# Fitting a helical minibinder to a DUF1772 protein

A surface made mostly of hydrophobic helices poses a problem of fit. Nonpolar side chains can settle against it in many ways, while the scattered polar groups need partners at the right distance and angle. Our target, a DUF1772-domain-containing protein from Penicillium, presents such a surface to two helices of an 88-residue minibinder.

All structures here, and all judgments of whether a change helps or harms binding, are computed rather than measured.

Target sequence: MNSYVLTQVVAISSSFWLSGEIFTYSWGAVPAVLVATPTSQHLAATQWAAFYHKGHSLGPPFAILGAGSFIWLAMKSHSLLYWGAAILNIGIVPWTLLFMLQTNSSIFEVANMKDSSETPVHDETQLAPLLNRWASLNTIRSFFPFAGGVLGLLAALR

Starting binder: SEEATRRILALLEALFAEMTRQAKEGVRRQQRVVDDYLASDDDDADELLERKRNAVVNNLFSNHFSAFFQFILDLQAVFLEEREKKAQ

Here is the predicted structure of the unmutated complex.
């Protein structure tokens, strides 16, 4: 397998892996965490925080690997599809910065509250709506590298 | 390429079905953890709850990543087979 084909395999694999990693939190993790919200919003929020930290540490390496690989392929092939795939993988960064940071902060505030009985917490501070909002935004985030992987496949198979 | 597209779509359907199955199992496991907590009158119930919910998180993470790893392997097999056909 020559280096060009190997780079195609790496780029496409990294892009779909990143999509799946992100999607897992929306499709699997958040539904499980929501079960705990009626019992304790603090405990549910700390569970979200635990899996958020796992995803946060694993996401950037695959985004860099996928985007870097697609850029190299675009330069070698002069294909706009590979440029598009690279841009889509990088796109998770501005999506997070523009649309997810406030929701992240709100959920972390719930996780950092140690005592659910005596803290003056607003009644409208419901963790379940925050988790559902996060899951929706995160699902959209996962489509960026998914679309990138699709573009990479289209470019590689034409 | 139409055949490759059908194979890839089938792989995606299988992956989504497996992820859905695992998500439902994760919900059931978390429900059991919560039920055990509510039934407990033990002084260290909060500590036990944390250990059990961490296990739910770790299991979910492991199971989903295994499914995605297999999906990636199968996808790359389709990709490499299709490239080989076009080279002939």
């Amino acid at each position: 397998m020559n280096s060009y084909v190997l780079t195609q395999v790496v780029a496409i694999s990294s892009s779909f892996w990143l999509s799946g990693e992100i999607f897992t939190y929306s499709w699997g993790a958040v539904p499980a965490v929501l079960v705990a919200t009626p019992t304790s919003q603090h405990l549910a929020a700390t569970q979200w925080a635990a899996f958020y930290h796992k995803g946060h540490s694993l996401g950037p390496p695959f985004a860099i690997l996928g985007a870097g690989s697609f850029i190299w392929l675009a330069m070698k092939s002069h294909s706009l599809l590979y440029w598009g795939a690279a841009i889509l993988n990088i796109g998770i960064v501005p999506w997070t910065l523009l649309f997810m940071l406030q929701t992240n902060s709100s959920i972390f505030e719930v996780a950092n509250m140690k005592d659910s009985s005596e803290t003056p917490v607003h009644d409208e501070t419901q963790l379940a709506p925050l988790l559902n909002r996060w899951a929706s935004l995160n699902t959209i985030r996962s489509f960026f590298p998914f679309a990138g992987g699709v573009l990479g496949l289209l470019a590689a198979l034409r | 390429s139409e055949e490759a597209t059908r194979r890839i779509l089938a792989l995606l359907e299988a992956l989504f079905a497996e992820m859905t199955r695992q998500a439902k199992e994760g919900v059931r496991r978390q429900q059991r953890v919560v039920d055990d907590y509510l039934a407990s009158d033990d002084d260290d119930a909060d500590e036990l709850l944390e250990r059990k919910r961490n296990a739910v998180v770790n299991n979910l993470f492991s199971n989903h990543f295994s499914a995605f790893f297999q999906f990636i392997l199968d996808l790359q097999a389709v990709f490499l087979e299709e490239r080989e056909k076009k080279a002939q």

Each variant is made from, and compared with, the best design so far, called the parent sequence. Changes always refer to the binder.

## Q30I

Q30, in helix 1, lies against target A32 and V35 and hydrogen-bonds to target Q47. In the model, Q30I renders the binder far less sticky toward the target.

I30 touches target F51 instead, and the binder shifts, with its F16 leaving target F23 and W27. Isoleucine has no side-chain hydrogen bonds to offer, so the polar contact may have helped align the helix.

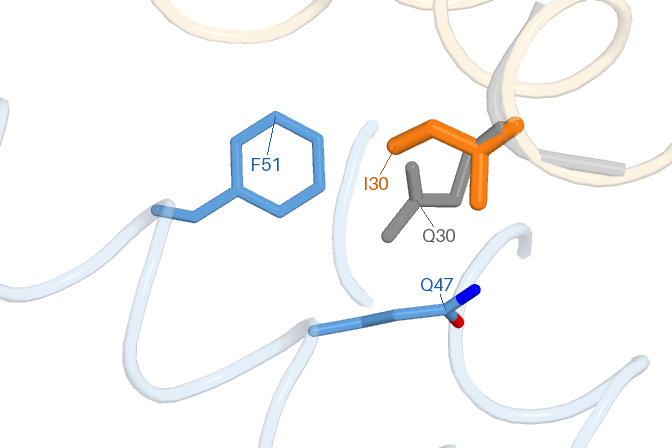
Q30I near target Q47 and F51, with the old binder laid onto the new pose, the old side chain gray, the new one orange and target residues blue. Each close-up shows one of several predicted models, with close polar atoms joined by dashes; the text counts only contacts that most of the models share.

## V34H+R53Q

V34, in helix 1, contacts target A36 and T39, while R53, in helix 2, hydrogen-bonds to target T46 and Q47. V34H+R53Q yields a binder predicted to grip less firmly than the parent sequence.

H34 only grazes target T39, Q53 scarcely reaches target L43 and Q47, and the binder moves. Looser contact probably contributes, but the two changes cannot be separated.

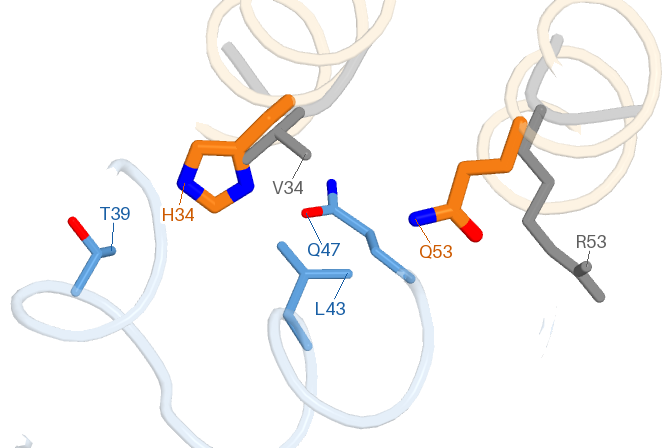
V34H+R53Q near target T39, L43 and Q47, with the old binder laid onto the new pose.

## T20I

T20, in helix 1, hydrogen-bonds to target W27. In silico, T20I should lower affinity.

I20 finds no stable partner, and binder A23 also loses target W27. A small polar group seems to suit this spot better than added hydrocarbon.

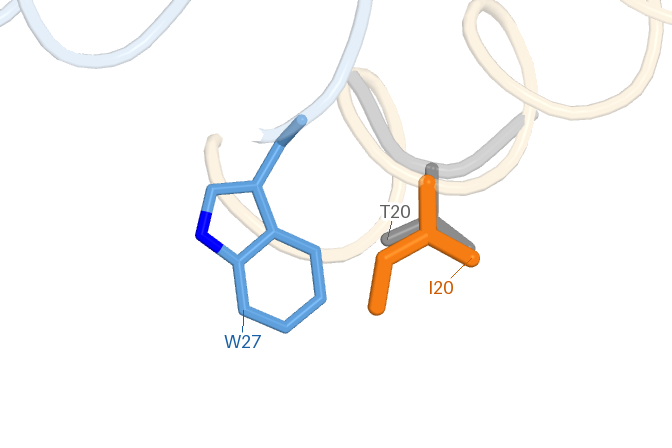
T20I beside target W27.

## F16V+F68A

F16, in helix 1, meets target F23 and W27, and F68, in helix 2, covers target W17 and G20. F16V+F68A is a predicted regression from the parent sequence.

V16 makes no lasting contact, and A68 retains only target W17. Removing two rings probably leaves hydrophobic surface uncovered, although each change's share is unknown.

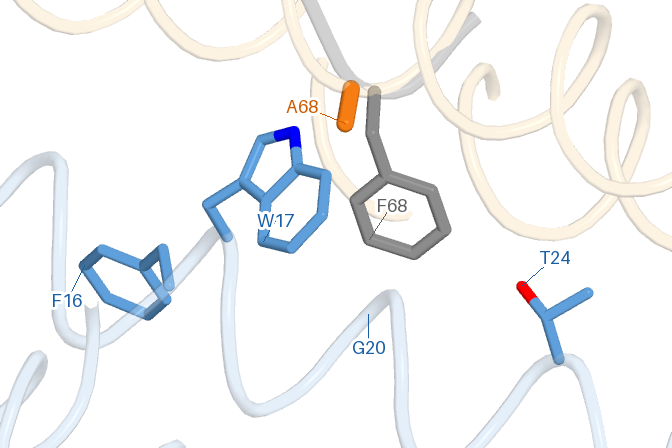
F68A with target F16, W17, G20 and T24.

## V27W+R53H

V27, in helix 1, rests on target P31 and V35, while R53 bonds to target T46 and Q47. As modelled, V27W+R53H leaves the binder about as sticky as before, and the parent sequence stays.

In a shifted pose, W27 of the binder reaches target G28, A29, A32 and F51, and H53 meets target Q47 and A50. New packing may offset the lost contacts, so a shift need not be costly.

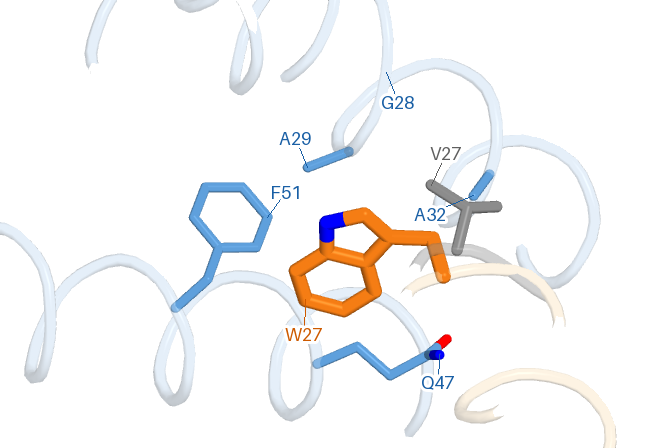
V27W near target G28, A29, A32 and F51, with the old binder laid onto the new pose.

## L12Y

L12, in helix 1, leans on target F146. L12Y yields a binder expected to grip less firmly.

Y12 keeps that contact and adds target F16, while binder M19 loses target T24. These contacts do not readily explain the decline.

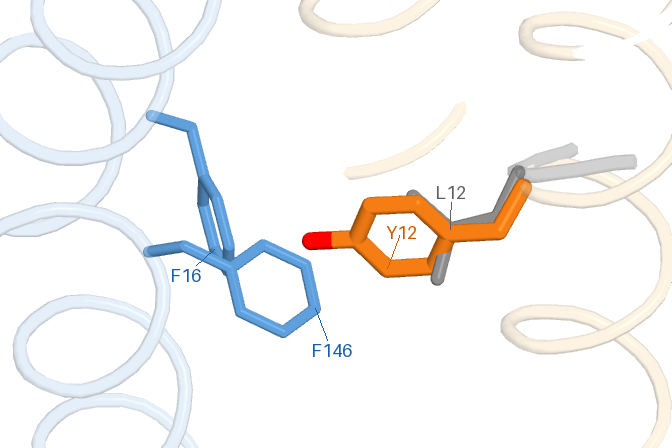
L12Y with target F16 and F146.

## M19W+T20Y

M19, in helix 1, touches target F23 and T24, and its neighbor T20 bonds to target W27. By calculation, M19W+T20Y should reduce affinity.

W19 contacts target G20 and F23 and makes a backbone hydrogen bond to target W27, against which Y20 now lies. However, binder L12, L60 and F71 each lose a contact, suggesting that the added bulk disturbs the fit elsewhere.

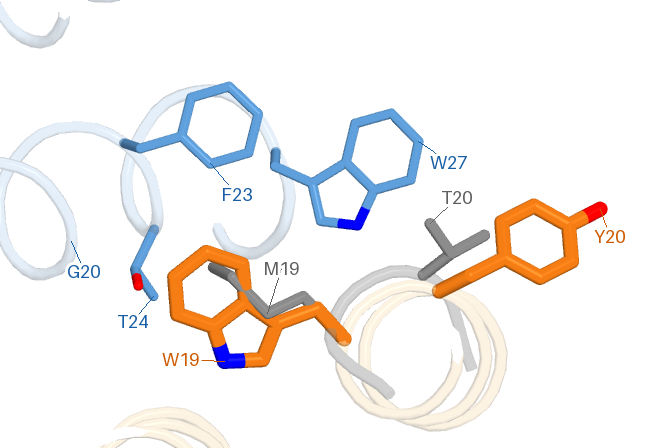
M19W+T20Y with target G20, F23, T24 and W27.

## F71V

F71, in helix 2, sits against target F16. For computed binding, F71V is a step back.

V71 has no steady partner, probably because valine is too short to span the gap that the ring fills.

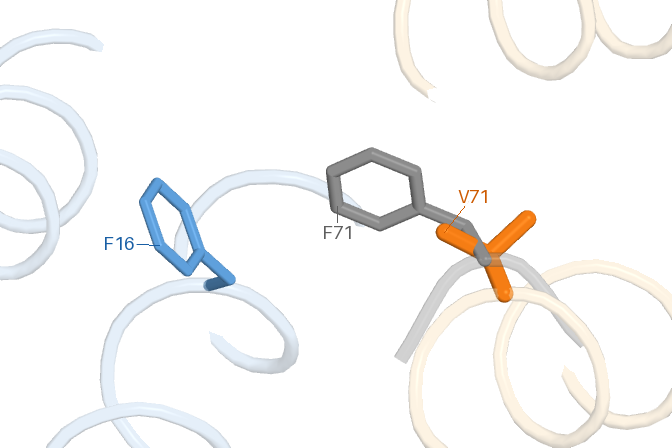
F71V beside target F16.

## F61I

F61, in helix 2, contacts target Y25 and K54. F61I is predicted to render the binder stickier, and it enters the parent sequence.

I61 keeps target Y25 but not K54. A compact, branched side chain may fit more comfortably here, though the contacts alone do not explain the gain.

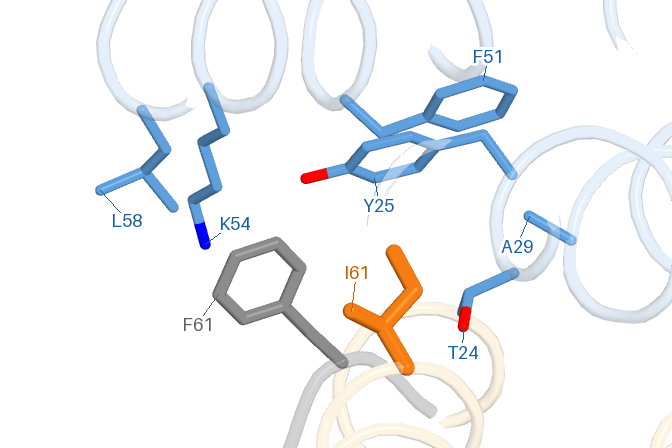
F61I with target T24, Y25, F51 and K54.

## M19S

In the new parent sequence, M19 touches target F23. M19S yields a binder modelled to grip about as firmly, and it is not retained.

S19 merely brushes target W27. Methionine's packing apparently contributes little on balance.

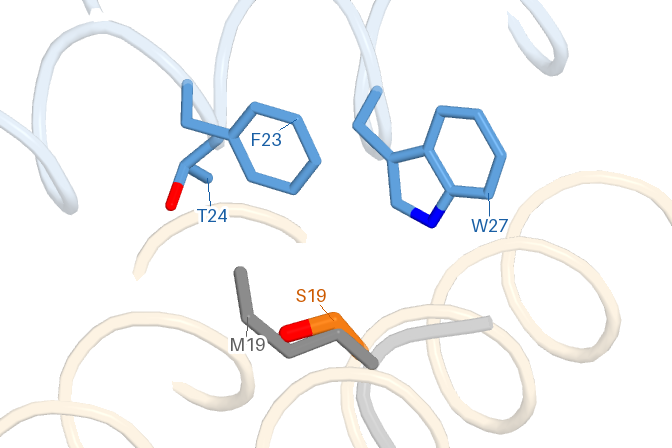
M19S with target F23, T24 and W27.

## H64F+Q76L

In helix 2, H64 contacts target T24, while Q76 hydrogen-bonds to target S13 and the backbone of target V9. In silico, H64F+Q76L should leave affinity roughly unchanged, so the parent sequence stands.

F64 spreads over target T24, W27 and G28. L76 touches target V9 without hydrogen bonding, and binder T20 loses its bond to target W27. Added nonpolar contact may balance these losses.

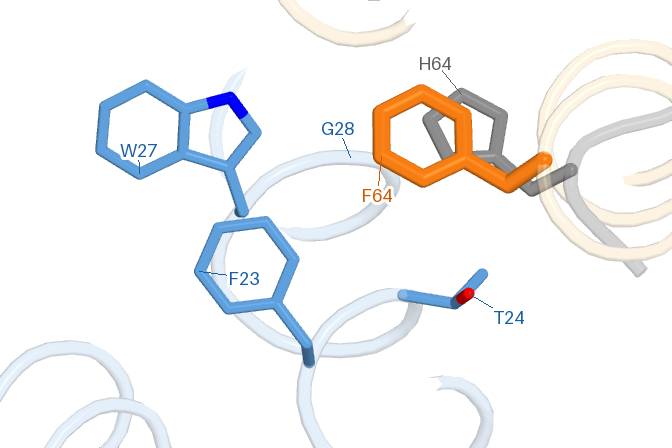
H64F with target F23, T24, W27 and G28.

## F16N+M19R

Binder F16 now rests on target W27, and M19 on target F23. F16N+M19R is a computed regression from the parent sequence.

R19 hydrogen-bonds to target T24 and the backbone of target G20, but N16 has no stable contact. Both variants that remove this phenylalanine fare worse, which suggests that the ring matters, although neither isolates it.

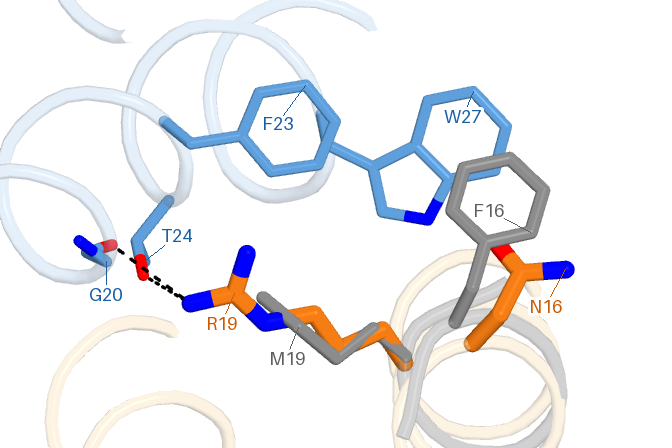
F16N+M19R with target G20, F23, T24 and W27.

## F68I+R83K

F68 covers target W17 and G20, while R83, near the end of helix 2, only skims target V5, Q8, A156 and L157. In the model, F68I+R83K renders the binder far stickier, and both changes are carried forward.

I68 preserves the same contacts with less bulk, and K83 hydrogen-bonds to the backbone of target A156. Better fit against the target helix, a new anchor near the target's C-terminus, or both could account for the gain.

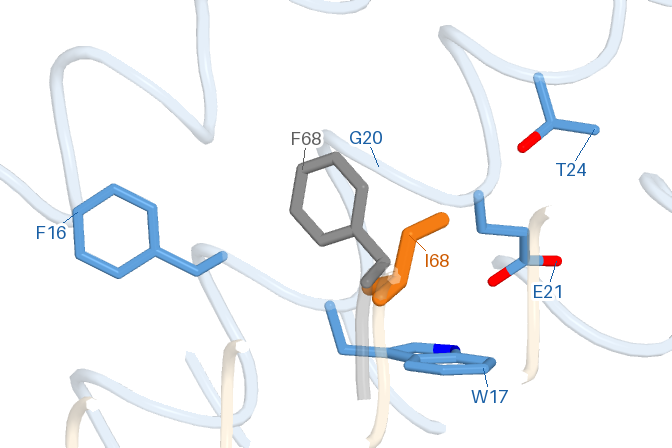
F68I with target F16, W17, G20, E21 and T24.

## Q30N+I61P

Q30 now touches target V35, and I61 nestles among target T24, Y25 and F51. Q30N+I61P yields a binder predicted to hold the target less firmly.

N30 hydrogen-bonds to target Q47 and the backbone of target A32, but P61 hardly reaches target Y25. Proline also lacks the backbone NH that a helix uses, making it the likelier cause, though it is not tested alone.

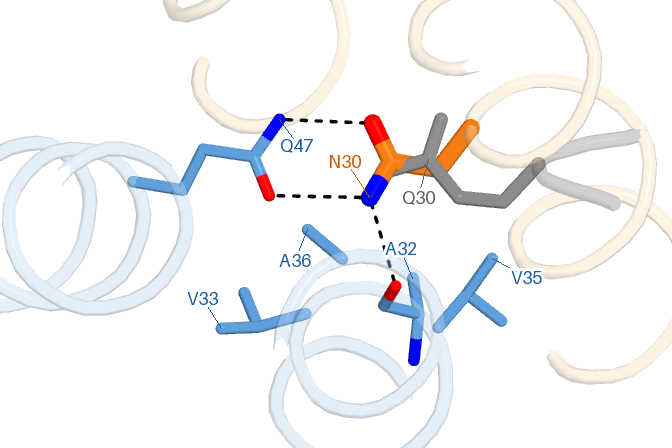
Q30N with target A32, V35 and Q47.

## K86Q

K86, at the end of helix 2, hydrogen-bonds to the backbone of target L157. By calculation, K86Q should not appreciably alter affinity, and lysine stays.

Q86 makes only glancing contact with target A156, L157 and R158. The lost bond may be worth little because chain ends tend to be mobile and exposed to water.

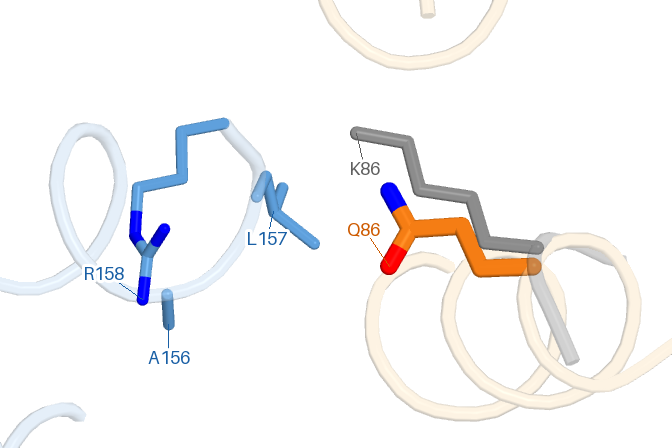
K86Q with target A156, L157 and R158.

## R53S

R53 currently lies along target A36 and L43 and hydrogen-bonds to target T39 and Q47. R53S is a predicted improvement and joins the parent sequence.

S53 keeps a bond to target Q47. Meanwhile, binder Q30 gains a bond to the backbone of target A32, and V34 meets target V35 and A36. Serine may let helix 1 settle while preserving a polar link. Glutamine and histidine do not keep that link, though both come with a second change and an earlier parent sequence.

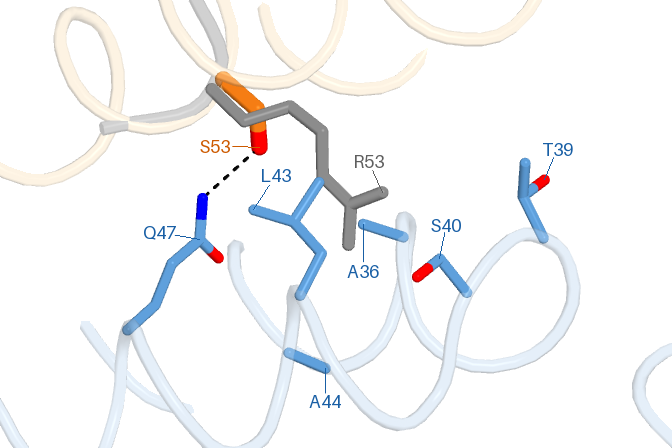
R53S with target A36, T39, L43 and Q47.

## H64Q

H64 now both touches and hydrogen-bonds to target T24. H64Q is expected to make the binder about as sticky as before, and it is not kept.

Q64 retains the contact without the bond, which suggests that the bond is dispensable.

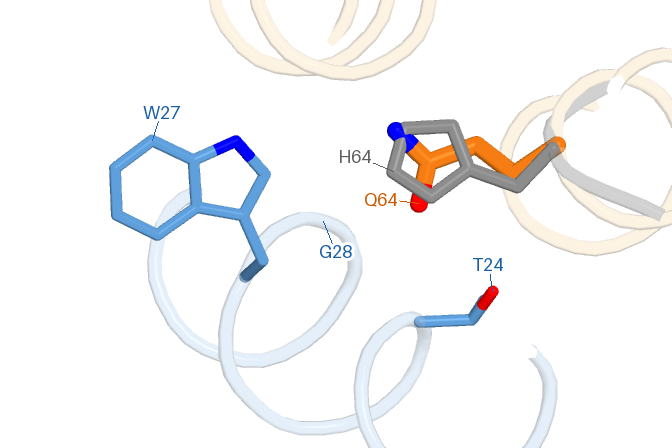
H64Q with target T24, W27 and G28.

## R53S+F61I+F68I+R83K

The best design overall combines these four changes. It ranks far above the start in predicted binding, and its interface is modelled with confidence.

Final binder: SEEATRRILALLEALFAEMTRQAKEGVRRQQRVVDDYLASDDDDADELLERKSNAVVNNLISNHFSAIFQFILDLQAVFLEEKEKKAQ

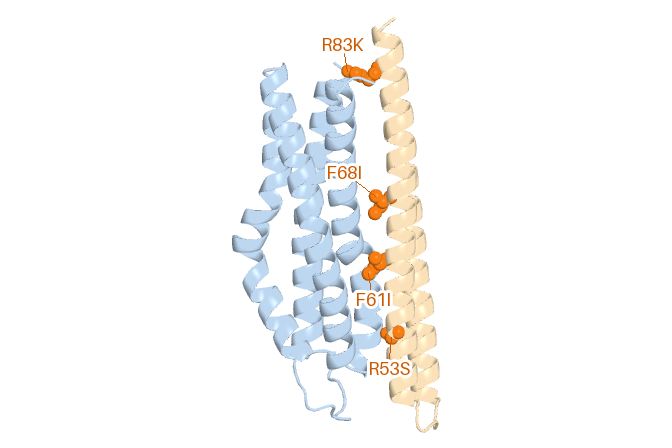
The final complex, with the target pale blue, the binder pale orange and the side chains changed by R53S+F61I+F68I+R83K as orange spheres.

## What this target wants from a binder

The predictions favor hydrophobic side chains sized to their sites. On the binder, that means leucine at 12, phenylalanine at 71 and probably at 16, and isoleucine at 61 against target Y25. Isoleucine at 68, over target W17 and G20, is favored together with lysine at 83, which reaches the target's C-terminal backbone.

Among polar positions, they favor threonine at 20 beside target W27, glutamine at 30 near target A32, and serine at 53 facing target Q47. Binder positions 19, 64 and 86 tolerate the single changes tried.

The predictions argue against isoleucine at 20 and especially at 30, tyrosine at 12, valine at 71, paired large rings at 19 and 20, and probably proline at 61. Extra contacts do not by themselves improve predicted binding, so judge each side chain by how the whole interface settles around it.